Student: The target is a carboxymuconolactone decarboxylase-like domain-containing protein.

Target sequence: MTTRTDVQRPVTVGEPTPILERITIMLKARMKNLVMLMPEIIQPIHALLGAAKKSGVPARTLELVHLRVSQINGCGFCVDVGARDLKKAGETDERMFAVAAWRETPYFTDAERAALALAEAATRLSDRADPVPDDVWEEAARHYDERALAGLILHIALVNCFNRFNVTTRQIAGSMKLEARADGR

Starting binder: SNNVAPSDVRWMLPILNQGFADFVEDVASGEKSREALIIQGKRALAVARYVLKPAKLTGDPEFDKDIPSVQRMIAVISKFLRDNGQKVSDD

Here is the predicted structure of the unmutated complex.
């Protein structure tokens, strides 16, 4: 009799537990969210986010940058929040799905592409010795004045900060339905 | 008011929901000291109050639906704190 093919490892030795229960157990945060433990960080964070929003960078661009940076850093919580916020702002499926591969799609303006390129380079600081090369910088400077560039850089840094908070502690994105059922209390 | 829009606090909603659930569970379990629960409750209250800073109905139907739930969380946490000798403002 064939095993259920949707069970990727139906014959994995030592795994009598259903895959659903194993997934739920694996989806647990290491600790409470930093915001719940240190609510005093909320006001300063909000003030910094506000400064970036007033810099002249379009809000949509900041939201696209949030999503892209969070994808690079693997922050599921941040990706889920960012994608939902873009959807509520009326962002198209095509642009949302393509932001991870924006270079090979026609869906983004030159200014958006410049911001995404800067955001990727500034996130990947450890990847190479000159992590934000002149061509990336000069293209961003063609589209954003000095105050807007400062705001864009601030926003990139803040998103990276939130990604570090959430990834380090394994904060879980979205619906907790599986976790709640496994929690069975 | 202080320029907090619904979009500024929406990311906090799932965090607050989990934090409140944790608080209720921790109170019920009796595993933590009263002092630890008071500290936890004060922190949860601060988060919940910040989420309500957009104030009144905002015209964002998704956010406006959450307002009564967050208000109930504040009421539950505030009652716990007052029952344990803490002064809790009406804010």
């Amino acid at each position: 009799m064939t095993t259920r093919t949707d069970v990727q490892r139906p014959v994995t030795v030592g795994e009598p537990t259903p895959i659903l229960e194993r997934i739920t157990i694996m989806l647990k945060a290491r600790m409470k969210n930093l915001v719940m433990l240190m609510p005093e960080i909320i006001q300063p964070i909000h003030a910094l986010l506000g400064a970036a929003k007033k810099s002249g960078v379009p809000a949509r661009t900041l939201e696209l940058v949030h999503l892209r940076v969070s994808q690079i850093n693997g922050c599921g919580f941040c990706v889920d929040v960012g994608a939902r916020d873009l959807k509520k702002a009326g962002e198209t499926d095509e642009r949302m799905f393509a932001v991870a591969a924006w270079r090979e799609t026609p869906y983004f303006t030159d200014a958006e592409r410049a911001a995404l390129a800067l955001a990727e380079a500034a996130t990947r600081l450890s990847d190479r010795a000159d992590p934000v090369p002149d061509d990336v910088w000069e293209e961003a400077a063609r589209h954003y004045d000095e105050r807007a560039l400062a705001g864009l850089i601030l926003h990139i840094a803040l998103v990276n900060c939130f990604n570090r908070f959430n990834v380090t502690t394994r904060q879980i994105a979205g619906s907790m339905k599986l976790e709640a059922r496994a929690d069975g209390r | 008011s202080n320029n907090v829009a619904p979009s500024d606090v929406r990311w906090m909603l799932p965090i607050l929901n989990q934090g409140f659930a944790d608080f209720v569970e921790d109170v019920a379990s009796g595993e933590k000291s009263r002092e630890a629960l008071i500290i936890q409750g004060k922190r949860a209250l601060a988060v919940a109050r910040y989420v309500l800073k957009p104030a009144k109905l905002t015209g964002d139907p998704e956010f406006d639906k959450d307002i009564p739930s967050v208000q109930r969380m504040i009421a539950v946490i505030s009652k716990f704190l007052r029952d344990n000798g803490q002064k809790v403002s009406d804010d």

Every structure and every effect on binding here is a computational prediction, not a measurement.

Does p.Ile15Tyr, in the binder's first helix, outperform the starting design?

Tutor: No, it is predicted to underperform. Ile15 sits against target Asn33, Val35, Met36 and Phe77. Tyrosine loses Met36, reaches Phe162 and hydrogen-bonds to Asn33 and Asn166, but the binder shifts position. The larger ring may not fit the original arrangement. The starting design remains the parent.

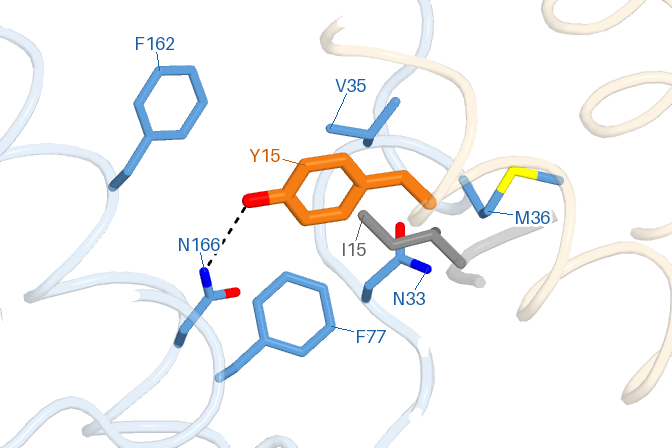
The p.Ile15Tyr replacement, with the old side chain gray, the new one orange, and target Asn33, Val35, Met36, Phe77, Phe162 and Asn166 blue. Only one of the repeated predictions is pictured each time, with dashes for its possible hydrogen bonds; the text follows the consensus of the predictions, so the two can differ.

Student: Does p.Pro54Ala, in the second helix, give better affinity?

Tutor: Yes, predicted affinity is better, making this the new parent. Neither residue holds a target contact, so alanine may help by relieving proline's strain on the helix. Elsewhere, binder Arg10 gains contact with target Arg84 and a salt bridge to Asp85, while binder Val4 leaves target His46.

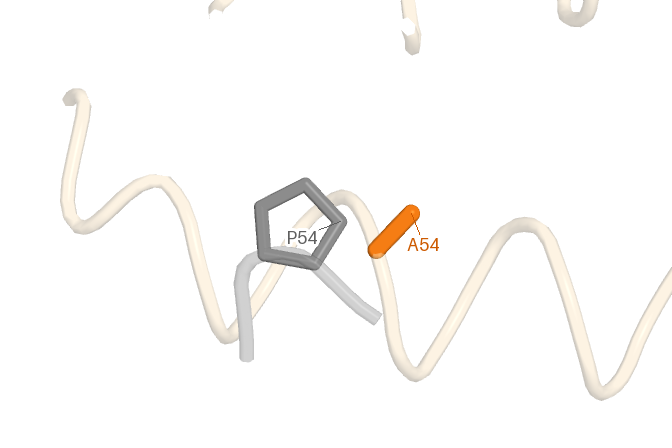
The p.Pro54Ala replacement, with no target residue close enough to draw.

Student: Does p.Gln18Asn make the association less stable?

Tutor: No, modelled stability is about the same. This first-helix glutamine only grazes target Leu178, and the shorter asparagine only grazes Gly174 through Lys177. The parent keeps glutamine.

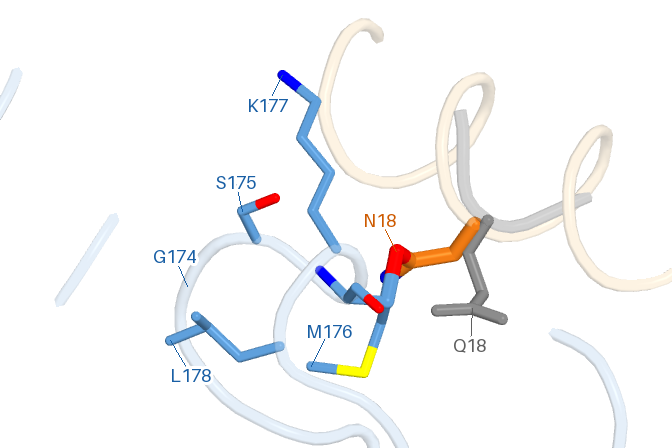
The p.Gln18Asn replacement beside target Gly174 through Leu178.

Student: Does p.Ser7Tyr outperform the parent?

Tutor: No, it is expected to bind less well. Ser7, in the first helix, brushes target Lys53 and Asp85, whereas tyrosine finds no lasting partner. The binder moves, and its Arg10 and Tyr50 lose target Arg84 and Gln43, respectively. There is probably too little room for a ring.

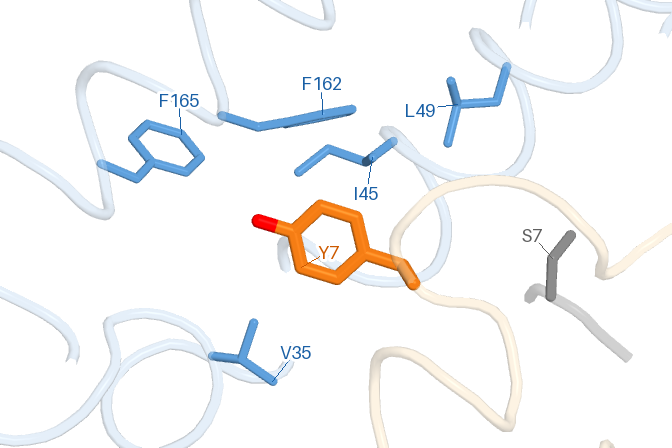
The p.Ser7Tyr replacement, with the old binder laid onto the new pose, and target Val35, Ile45, Leu49, Phe162 and Phe165.

Student: Does p.Ala46Leu improve affinity?

Tutor: No, computed affinity is about equal, so alanine stays. Both residues rest against target Pro39 from the second helix, and leucine's extra carbons find no further partner.

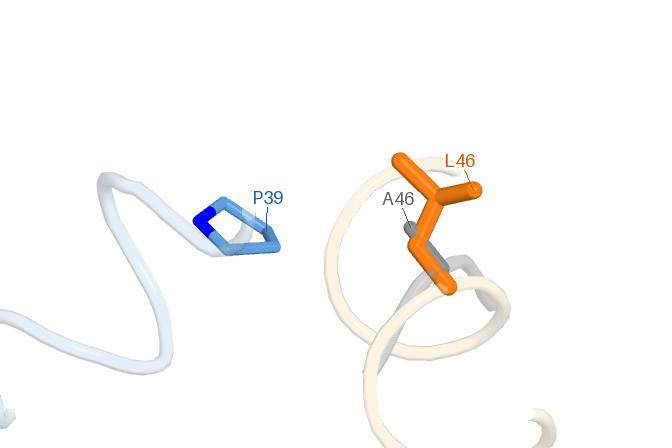
The p.Ala46Leu replacement beside target Pro39.

Student: Does p.Leu16Val destabilize the complex?

Tutor: No, predicted stability is similar, and the parent stands. Either hydrophobic side chain only skims target Met36 from the first helix, so there seems little to lose.

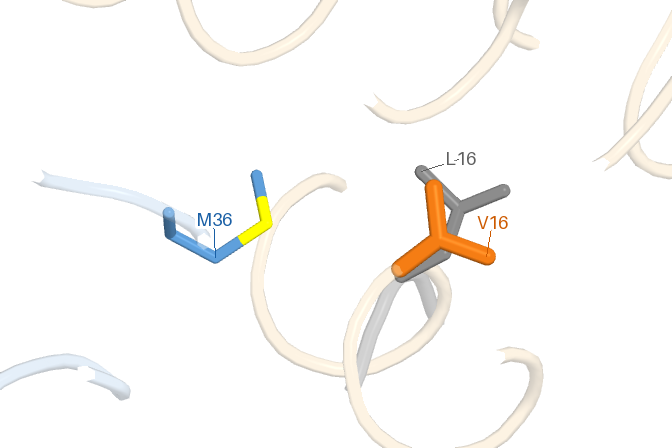
The p.Leu16Val replacement beside target Met36.

Student: Does p.Asn3Asp bind better than the parent?

Tutor: No, they are predicted to perform alike. This loop position has no persistent target contact with or without the negative charge, and asparagine stays.

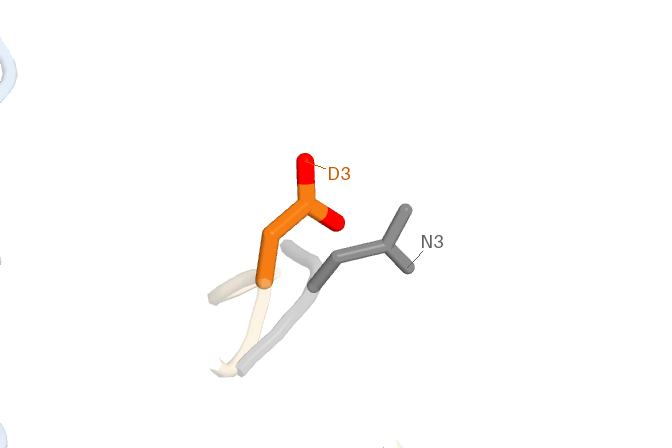
The p.Asn3Asp replacement, with no target residue within drawing range.

Student: Does p.Pro14Ile, in the first helix, give better affinity?

Tutor: Yes, modelled affinity improves, and this step supplies the new parent. Proline touches target Phe77 and Met176, while isoleucine keeps only Phe77. Binder Trp11 trades target Val35 for Leu49, and binder Val4 and Ala5 meet target His46 and Lys53, respectively, though binder Arg10 leaves target Arg84. Isoleucine offers a hydrophobic surface and the backbone amide hydrogen that proline lacks, and either could help seat the helix.

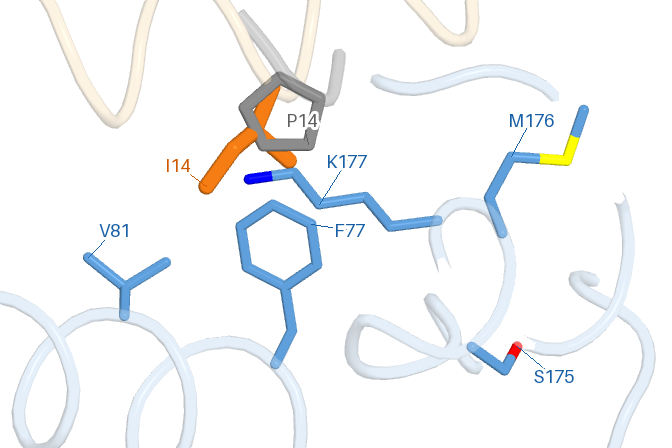
The p.Pro14Ile replacement with target Phe77, Val81 and Ser175 through Lys177.

Student: Does p.Thr58Ser make the association less stable?

Tutor: No, computed stability is much the same. Neither residue engages the target from this second-helix site, so the methyl group appears dispensable. The parent is unchanged.

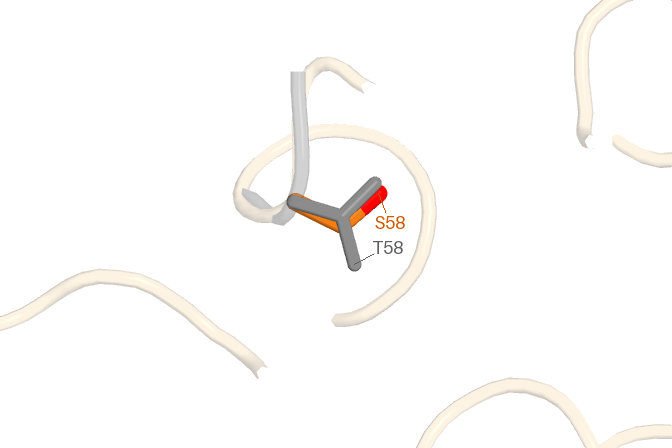
The p.Thr58Ser replacement, with no target residue near enough to show.

Student: Does p.Glu62Arg outperform the parent?

Tutor: No, predicted binding is poorer. The loop glutamate lies against target Lys88, which arginine hardly reaches. Putting a positive charge in place of a negative one near lysine is probably unfavorable, even though binder Asp22 gains contact with target Lys32.

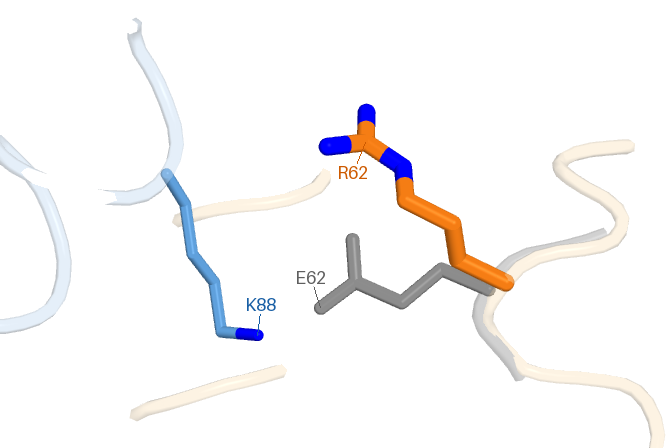
The p.Glu62Arg replacement beside target Lys88.

Student: Does p.Asp60Ser, in the same loop, improve affinity?

Tutor: No, expected affinity is about equal, and aspartate stays. This step also removes a negative charge, but here neither residue has a consistent target partner.

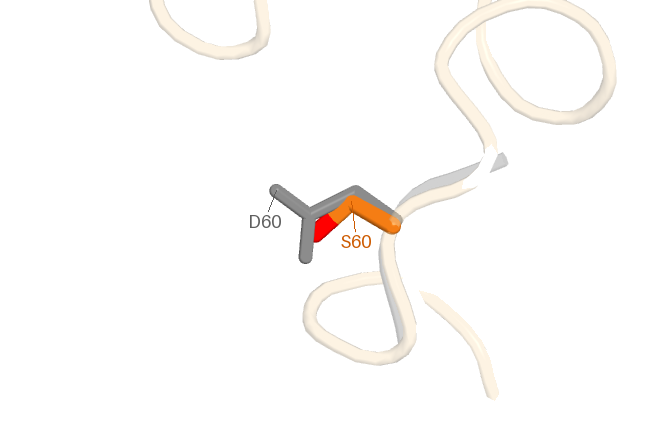
The p.Asp60Ser replacement, with no target residue close enough to draw.

Student: Does p.Tyr50Leu make the association less stable?

Tutor: Yes, it is predicted to become less stable. From the second helix, Tyr50 covers target Ile42, Gln43 and His46 and hydrogen-bonds to that histidine. Leucine keeps the first two but loses His46, suggesting that tyrosine's reach and hydroxyl matter. Binder Val4 also loses target His46, and binder Ala5 and Ser7 lose target Lys53.

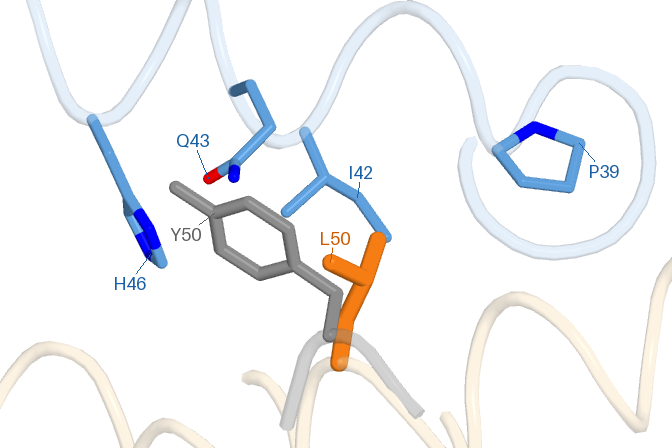
The p.Tyr50Leu replacement with target Pro39, Ile42, Gln43 and His46.

Student: Does p.Ala5Arg outperform the parent?

Tutor: No, it underperforms in the prediction. Both residues touch target Lys53 from the binder's opening loop. Arginine brings a like charge to that lysine, which may outweigh a new hydrogen bond between binder Asp8 and target His46.

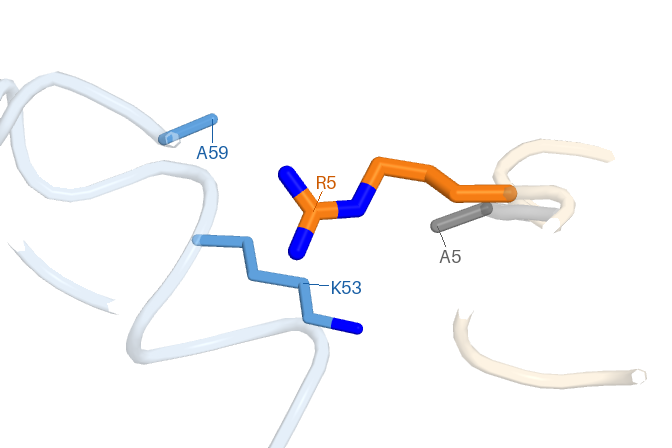
The p.Ala5Arg replacement with target Lys53 and Ala59.

Student: Does p.Val47Ile give better affinity?

Tutor: No, modelled affinity is about equal. In the second helix, valine already nestles against target Val35, Met36 and Pro39. Isoleucine adds Ile42 without evident benefit, so valine stays.

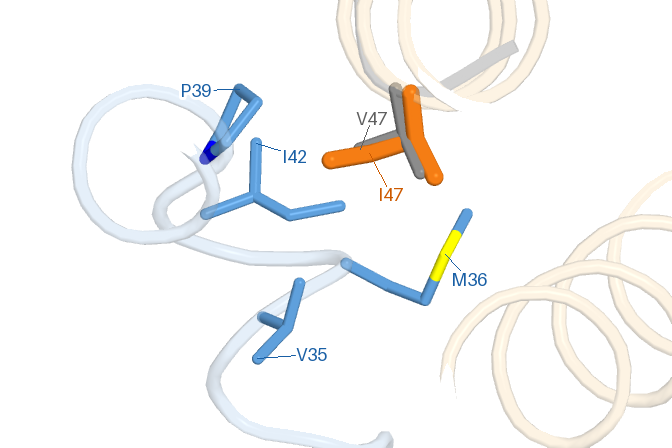
The p.Val47Ile replacement with target Val35, Met36, Pro39 and Ile42.

Student: Does p.Ala21Lys weaken the association?

Tutor: No, predicted stability is about the same. Neither residue keeps a target contact from this first-helix position. Binder Ser7 loses its hydrogen bond to target Lys53 at no apparent cost. The parent stands.

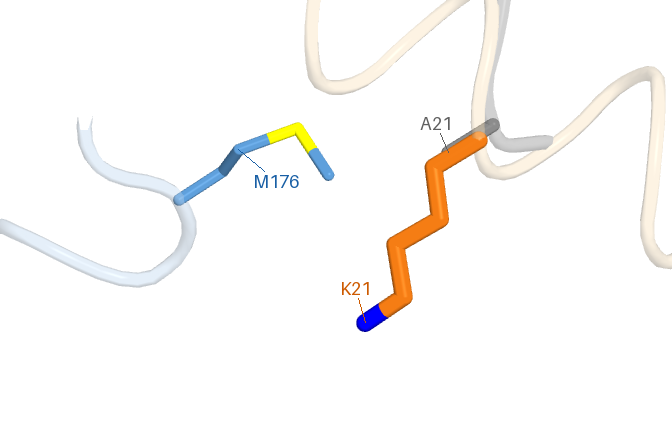
The p.Ala21Lys replacement with target Met176.

Student: Does p.Ser89Asp bind better than the parent?

Tutor: No, their computed binding is alike, and serine stays. Neither residue grips the target from the binder's tail. Elsewhere, binder Gln18 gains a hydrogen bond to target Ser175, while binder Ser7 loses its bond to target Lys53.

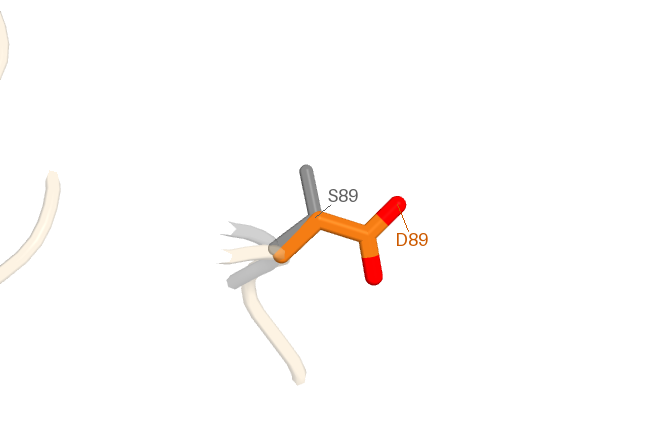
The p.Ser89Asp replacement, with no target residue within drawing range.

Student: Does p.Arg10Trp improve affinity?

Tutor: No, predicted affinity is poorer. From the first helix, arginine forms a salt bridge with target Asp85 and leans on Lys88. Tryptophan exchanges both for contact with target Arg84, which apparently cannot make up for the charge pair.

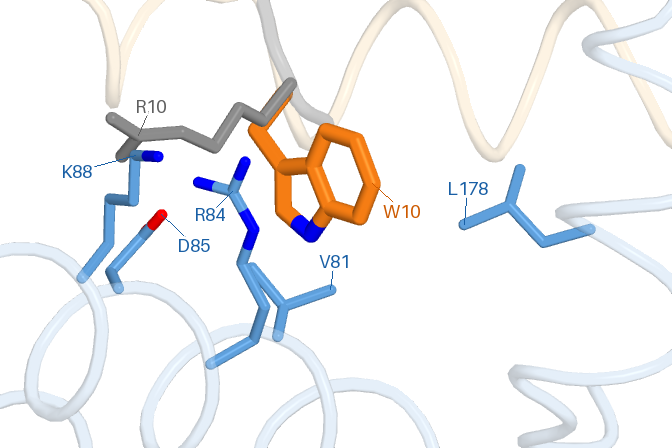
The p.Arg10Trp replacement with target Val81, Arg84, Asp85, Lys88 and Leu178.

Student: Does p.Arg10Met make the association less stable?

Tutor: Yes, the modelled association is less stable than the parent's. Methionine still touches target Asp85, but forms no salt bridge and loses Lys88. Both a bulky and a flexible neutral residue fall short here, which points to arginine's charge.

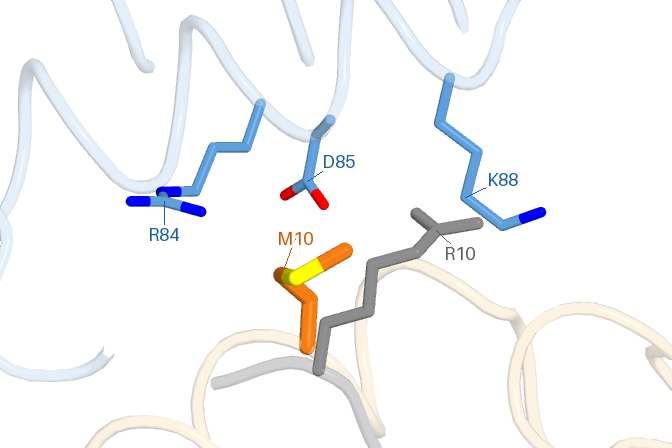
The p.Arg10Met replacement with target Arg84, Asp85 and Lys88.

Student: Which design is best overall?

Tutor: It is p.Pro14Ile + p.Pro54Ala, predicted to bind far better than the start, with a confidently modelled interface.

Final sequence: SNNVAPSDVRWMLIILNQGFADFVEDVASGEKSREALIIQGKRALAVARYVLKAAKLTGDPEFDKDIPSVQRMIAVISKFLRDNGQKVSDD

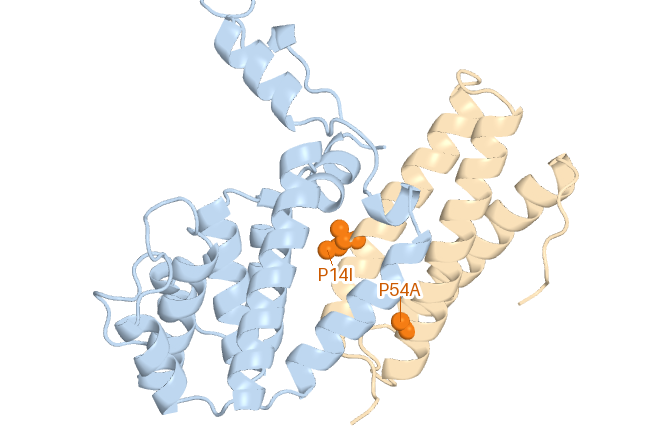
The whole final complex, with the target pale blue, the binder pale orange, and the side chains from p.Pro14Ile + p.Pro54Ala as orange spheres.

Student: What does this target want from a binder?

Tutor: The predictions favor a hydrophobic face built from two helices. On the first, binder Trp11 and Met12 together cover target Ile42, Ile45, His46 and Leu49, binder Ile14 meets target Phe77, and binder Ile15 meets target Asn33, Val35 and Met36. On the second, binder Ala46 and Val47 sit by target Pro39 and tolerate somewhat larger aliphatic side chains. Position 50 favors tyrosine, which hydrogen-bonds to target His46.

Around that face, they favor complementary charges: binder Arg10 for target Asp85, and binder Glu62 near target Lys88. Binder Asp8 and Asp26 pair with target Lys53 and Lys32, respectively, and binder Arg43 bonds to the backbone of target Leu37, although no step tests those three.

They disfavor proline at binder positions 14 and 54, a bulky tyrosine at 7 or 15, a neutral residue at 10, and arginine at 5 or 62, beside the target's lysines. Most other replacements at sites with little target contact leave predicted binding about the same.